# A nanobody against a synthetic CTLA-4 binder, mutation by mutation

Let's begin with a tryptophan, the only one in our target. It sits on a helical surface that mixes leucines and valines with small hydroxyl side chains, histidines and charged residues. The target is a synthetic protein, itself described as a CTLA-4 binder, and our binder is a nanobody.

Here is the target: SGSGNNLEEEVHKLLWELSEIYHHHDHEASHEALRRALEVLKQLLEHNNLEQAVTLVSIAVHVAVRVNDEHVIRELRHFLRRLLKQVKEHNNNKLALLVMSVKMQLDRT

And here is the starting nanobody: QVQLQESGGGLVQAGGSLRLSCAASGNVDSIIYIGWYRQAPGKEREFVAAIFFNGSIHYADSVKGRFTISRDNAKNTVYLQMNSLKPEDTAVYYCASNFGEYWGQGTQVTVSS

The predicted pose of the binder on its target:
Amino acid sequence: SGSGNNLEEEVHKLLWELSEIYHHHDHEASHEALRRALEVLKQLLEHNNLEQAVTLVSIAVHVAVRVNDEHVIRELRHFLRRLLKQVKEHNNNKLALLVMSVKMQLDRT
Amino acid sequence: QVQLQESGGGLVQAGGSLRLSCAASGNVDSIIYIGWYRQAPGKEREFVAAIFFNGSIHYADSVKGRFTISRDNAKNTVYLQMNSLKPEDTAVYYCASNFGEYWGQGTQVTVSS
Repeated sequence: SGSGNNLEEEVHKLLWELSEIYHHHDHEASHEALRRALEVLKQLLEHNNLEQAVTLVSIAVHVAVRVNDEHVIRELRHFLRRLLKQVKEHNNNKLALLVMSVKMQLDRT
Repeated sequence: QVQLQESGGGLVQAGGSLRLSCAASGNVDSIIYIGWYRQAPGKEREFVAAIFFNGSIHYADSVKGRFTISRDNAKNTVYLQMNSLKPEDTAVYYCASNFGEYWGQGTQVTVSS
């Protein structure tokens, strides 16, 4: 469907953008990319696209911590809590371990 | 914790190919991301390529079209196929898990002209 393809393409674009920001230390564009990531993450959770959510949130956490975007960090903590609950409700133990790993990385900052 | 071991480095003529391996052990179920990075003498470490647990792949512009990252989940190993090698690809290549949480020891790649 066009809706599913658009979301998947936006996830791909954000993964690329956030990876470029993370590896090249480009702080100027990071806050806008992070806010777009928060929007896309909410849509991924609503559509139960849990693998893509874990993938995108993992790089978003690292960028948000790198640039010290405290608003986004707080939003990501709330998101990870919701993501972990939904992953557990679907009995996906592998994803639950991955979500817990991202949460632990975020909590160490 | 995760242990990473690189292999496959060596000396190769320009235009040649090498395949690097990154074997993971330990708590491998916690791995979200394996990235390849490289560091040439006197330069900062730079990103080369990465693969996420869900199969998403990213390349640095300088290697796109020449390098291919892939994964064998049965062996917990990530590969970097490096084709059309250039002298500027000379570096120590490192694999790292989860954006630098754990690093391998590195493998030297030398491309002679």

Numbering runs sequentially along each chain, without an antibody scheme. Every structure, and every verdict on whether binding rises, falls or holds, comes from computation rather than measurement. We compare each variant with the parent sequence, meaning the best design so far, and mutations are always in the binder.

## I57T

I57T is predicted to make the nanobody bind the target better. Neither the isoleucine nor the threonine at this CDR2 position keeps a steady contact with the target, so the contacts don't explain the gain. T57 joins the parent sequence.

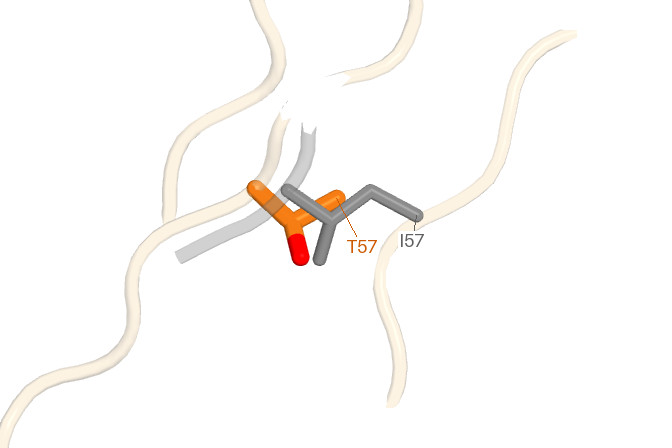
Binder mutation I57T, with the old side chain in gray and the new one in orange; target residues, blue in these close-ups, are too distant to appear. The close-ups each come from a single predicted structure, whose polar contacts are dashed; the text follows the consensus of the predictions, so the two can differ.

## F52Y

For predicted binding, F52Y is about neutral. In CDR2, the phenylalanine rests against target T55 and I59. Tyrosine keeps T55, trades I59 for L15 and hydrogen-bonds to target S19. There seems to be room for a hydroxyl, but no net reward, so F52 stays.

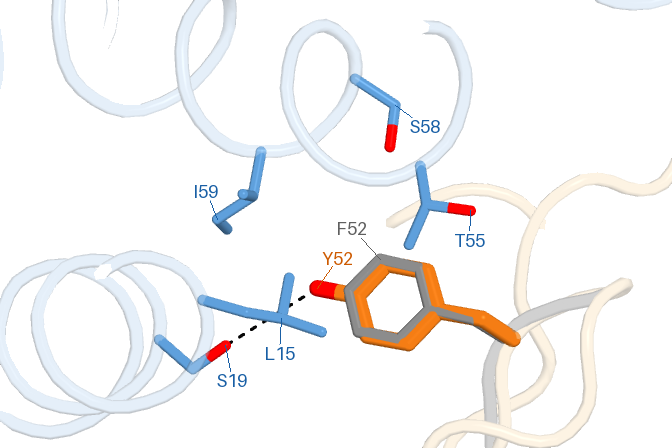
F52Y with target L15, S19, T55, S58 and I59.

## F99L

Modelled binding after F99L is far worse than that of the parent sequence. This CDR3 phenylalanine nestles among target Y22, S58, I59 and H62. With leucine, the complex cannot be placed reliably, so we have no new contacts to read. A broad ring plausibly suits those aromatic neighbours better than a smaller, branched chain. We keep F99.

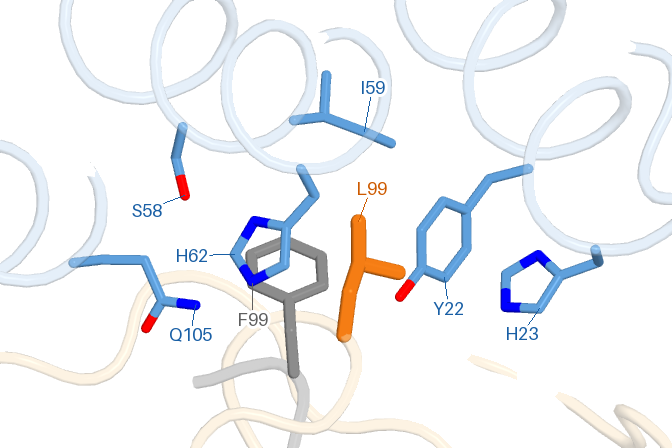
F99L with target Y22, S58, I59 and H62.

## H58L

Following H58L, the complex shows improved predicted binding. The CDR2 histidine lies against target W16, S19 and E20, hydrogen-bonding to E20. Leucine gives up that bond and settles against L15 and W16. So here is our tryptophan, and it appears to prefer a nonpolar partner.

Elsewhere, binder I32 reaches target S58, binder Y37 hydrogen-bonds to target H23, and binder D61 is no longer close to the like charge of target E20. L58 goes forward.

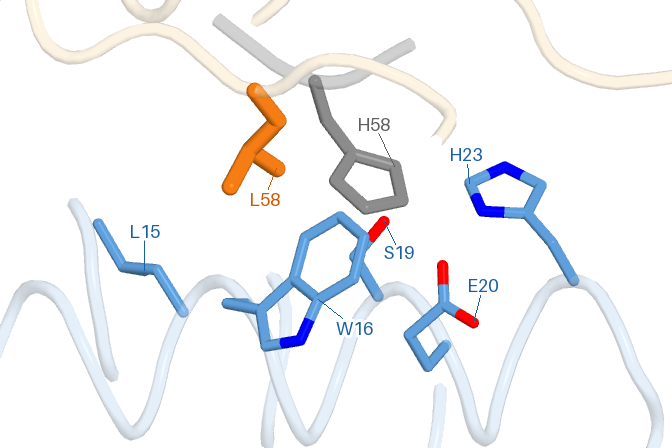
H58L with target L15, W16, S19 and E20.

## Y59R+F99H

Honestly, the Y59R+F99H mutant looks like a big step backward in the prediction. At binder position 59, in CDR2, either side chain only grazes target W16. H99 still meets target S58, I59 and H62, and hydrogen-bonds to S58, but it loses Y22. Binder N54 also lets go of target T55. I suspect the smaller, more polar ring, though we can't separate the two mutations. Neither is kept.

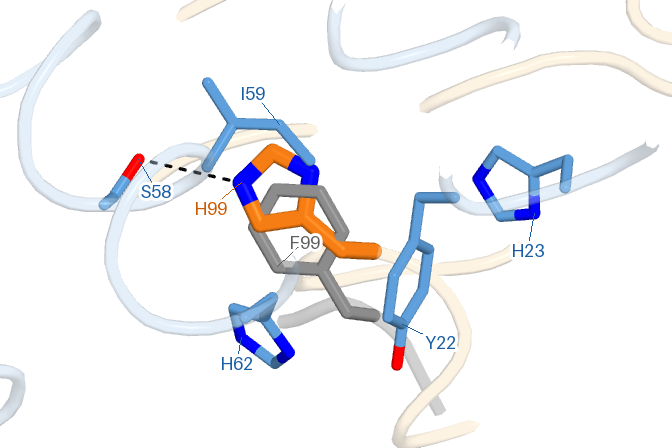
The F99H mutation with target Y22, S58, I59 and H62.

## F99L in the L58 background

For this F99L variant, predicted binding deteriorates sharply. Now we can see the leucine: it reaches target Y22 and H62 but misses S58 and I59. Binder Y33 and F52 pick up target I59, and binder E101 hydrogen-bonds to target Q105, while binder N54 loses T55. Those additions apparently can't replace one ring spanning the whole patch. The parent sequence stands.

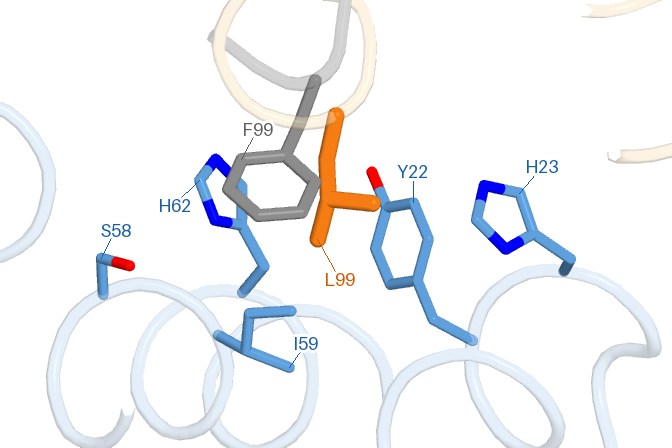
F99L with target Y22, H23, S58, I59 and H62.

## F53I+E101D

F53I+E101D is expected to make the nanobody bind worse. F53, in CDR2, spreads across target E51, V54, T55, L95 and L98, and isoleucine retains only L98. In CDR3, D101 hydrogen-bonds to target Q105, which the glutamate merely brushed. Binder N54 shifts its hydrogen bond from target T55 to Q52. Lost hydrophobic coverage is the likeliest cost, although F53I isn't tested alone. We leave both behind.

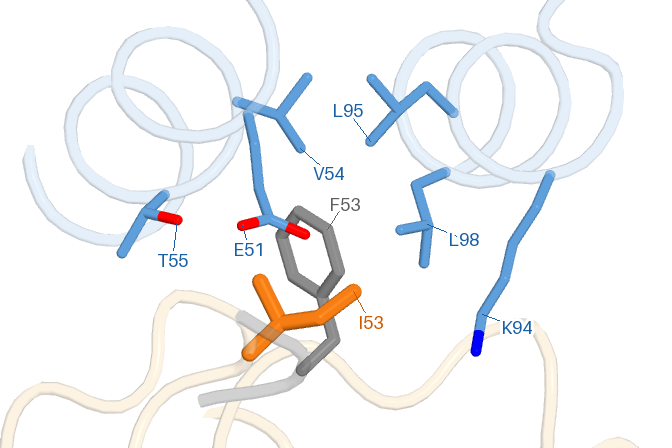
The F53I mutation with target E51, V54, T55, L95 and L98.

## N54T+F99L

For computed binding, N54T+F99L is strongly detrimental. The CDR2 asparagine touches and hydrogen-bonds to target T55, whereas threonine leans on E51 instead. L99 meets target Y22, I59 and H62 but not S58, and binder N98 adds a backbone hydrogen bond to H62. Since F99L is very costly by itself, we learn little about N54T. Neither goes forward.

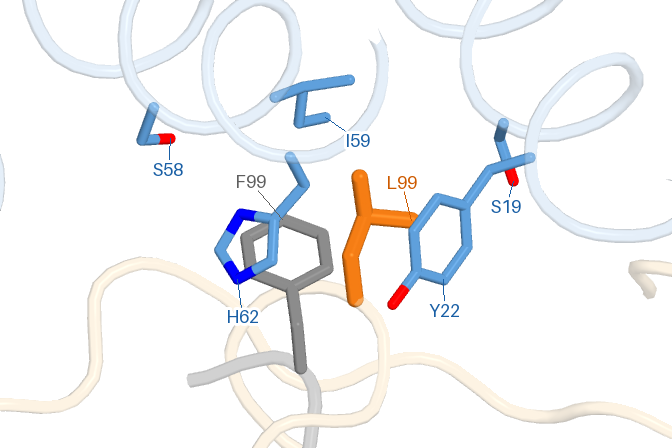
The F99L mutation with target S19, Y22, S58, I59 and H62.

## D29E

Predicted binding after D29E is on par with that of the parent sequence. The CDR1 aspartate forms a salt bridge with target K94. The longer glutamate loses it and only skims L97 and L98. That suggests the bridge is worth little, as is common where water competes for the charges. D29 remains.

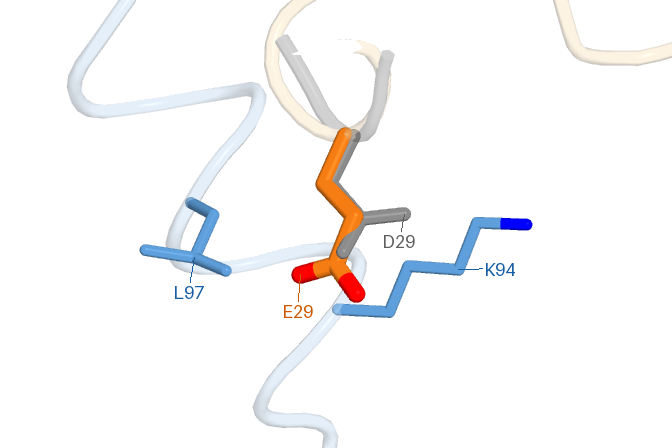
D29E with target K94 and L97.

## Y33N

Following Y33N, the modelled complex shows essentially unchanged binding. In the parent sequence this CDR1 tyrosine has only a glancing contact with target H23, and asparagine has no lasting partner. Binder N54 also loses some packing against target T55. This ring seems to contribute little, but with nothing gained, the parent sequence stays.

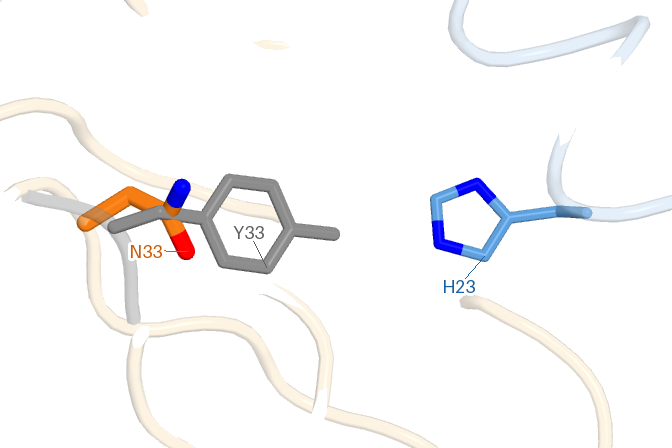
Y33N with target H23.

## S56V+L58H

Frankly, the S56V+L58H mutant looks like a major step backward in the model. In CDR2, S56 lightly touches target L15 and T55, and valine sits more firmly against L15. Binder H58 contacts target W16 and S19, giving up the leucine's hold on L15. Undoing the favorable H58L probably explains part of the drop, and the valine's share is unknown. We discard both.

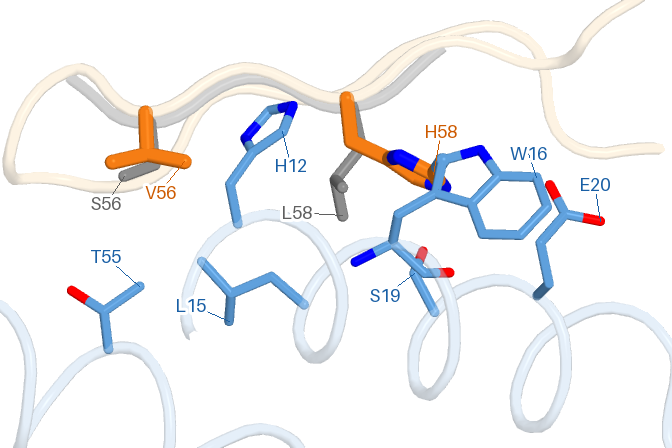
S56V+L58H with target L15, W16, S19, E20 and T55.

## F52L+F53I

For the F52L+F53I variant, binding is predicted to deteriorate severely. In the parent sequence, F52 covers target L15 and T55, beside F53 on the patch around V54, L95 and L98. With both rings gone, the model finds no trustworthy arrangement for the complex. The replacements are still hydrophobic, so size and shape probably matter, though we can't divide the blame. Both phenylalanines stay.

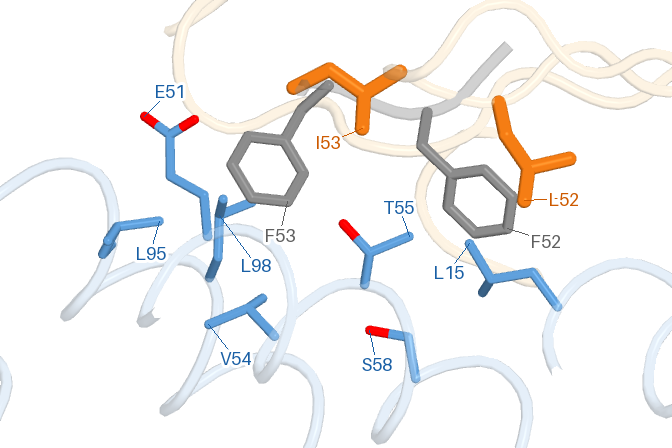
F52L+F53I with target L15, V54, T55, L95 and L98.

## S30G+Y33R

S30G+Y33R makes the nanobody bind better, by prediction. In CDR1, S30 is only marginally in touch with target L98 and S101, while G30 makes a backbone hydrogen bond to S101. R33, like the tyrosine, just brushes target H23. Binder D29 now rests on target L97, and binder I32 reaches V102. The gain comes even though binder F52 loses target L15 and binder D61 is back near E20.

Glycine's small size and flexibility may let the loop sit closer, but neither mutation is tested alone. Both enter the parent sequence.

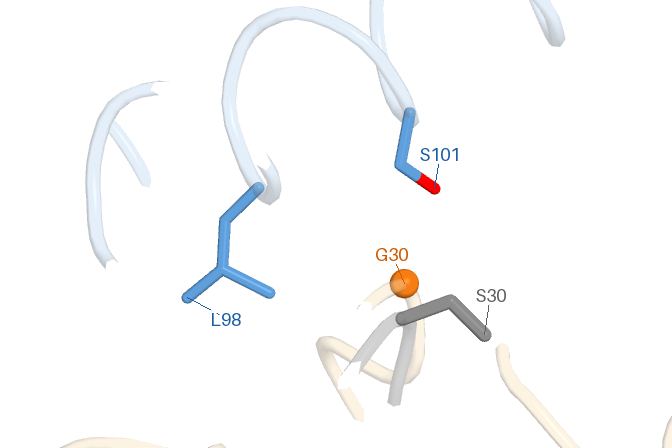
The S30G mutation with target L98 and S101.

## I32K

For predicted binding, I32K is highly detrimental. The CDR1 isoleucine fits against target S58, L98 and V102. Lysine keeps those neighbours and even hydrogen-bonds to S101. But binder G30 loses its own bond to S101, binder D29 leaves L97, and binder N98 leaves Q105. A charge in this largely nonpolar spot probably costs more than the new bond repays. We keep I32.

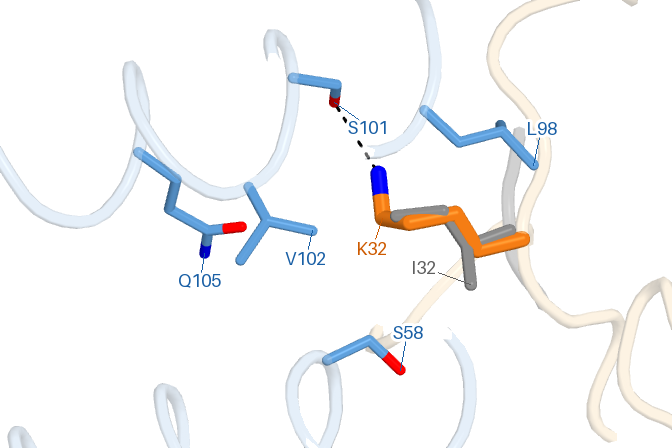
I32K with target S58, L98, S101 and V102.

## N98S

Computed binding after N98S is worse than that of the parent sequence. The CDR3 asparagine lies against target Q105, and serine holds no stable contact. Binder E101 gains a hydrogen bond to Q105 but loses its salt bridge with target R108. Binder D29 slips off L97, while N54 picks up E51. Serine may simply be too short to support this edge of the interface, so N98 stays.

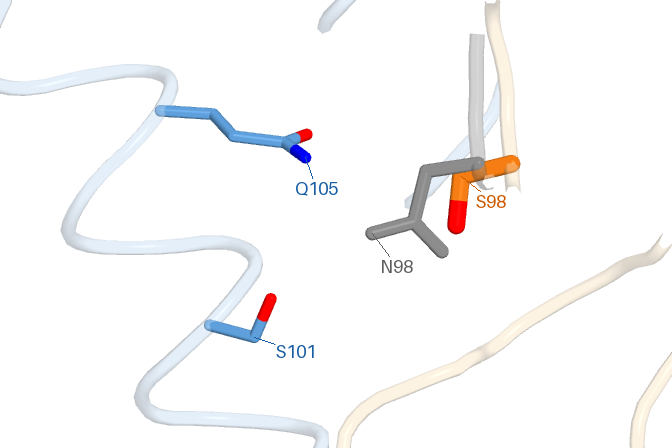
N98S with target S101 and Q105.

## D29G+F52H

Following D29G+F52H, the complex shows greatly impaired predicted binding. G29 gives up target L97 for a faint contact with L98, while H52 still touches target T55. Binder R33 gains a hydrogen bond to target S19, F47 meets W16, and N54 meets E51. However, the bonds from G30 to target S101 and from N54 to target T55 disappear, as does the contact of I32 with V102. Both loops seem to shift, and either mutation could be responsible. Neither is kept.

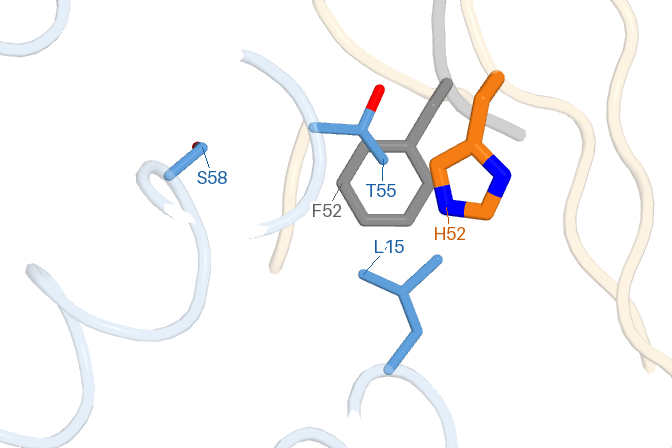
The F52H mutation with target L15, T55 and S58.

## What this target wants

Our best design carries S30G+Y33R+I57T+H58L. It is predicted to bind far better than the starting nanobody, and its interface is modelled with confidence.

Here is its sequence: QVQLQESGGGLVQAGGSLRLSCAASGNVDGIIRIGWYRQAPGKEREFVAAIFFNGSTLYADSVKGRFTISRDNAKNTVYLQMNSLKPEDTAVYYCASNFGEYWGQGTQVTVSS

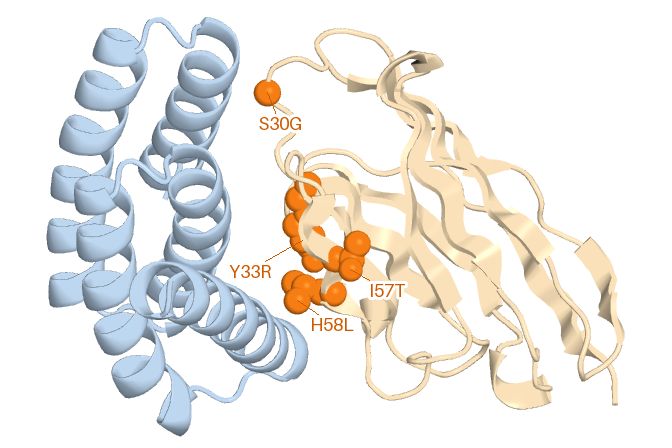
The final complex, with the target in pale blue, the binder in pale orange and side chains that differ from the start as orange spheres.

So what do the predictions favor? Above all, well-fitted nonpolar side chains. They favor phenylalanine at binder position 99, spanning target Y22, S58, I59 and H62. They want isoleucine at binder 32 against target L98 and V102, and leucine at binder 58 against target L15 and W16. Phenylalanine or tyrosine serves at 52, over target T55, and phenylalanine appears to suit 53, over target V54, L95 and L98, though we only see it replaced alongside other mutations.

Around that core, the favored design has N98 against target Q105 and hydrogen bonds from N54 to target T55 and from framework Y37 to target H23. Its E101 pairs with target R108. G30, with its backbone bond to target S101, is favored together with R33, and T57 helps for reasons the contacts don't reveal. Positions 29 and 33 tolerate some change.

The predictions argue against shrinking the central rings, putting lysine at 32 or shortening N98. And they warn against trading a good nonpolar fit for a new hydrogen bond, which on this surface is no guarantee of a better design.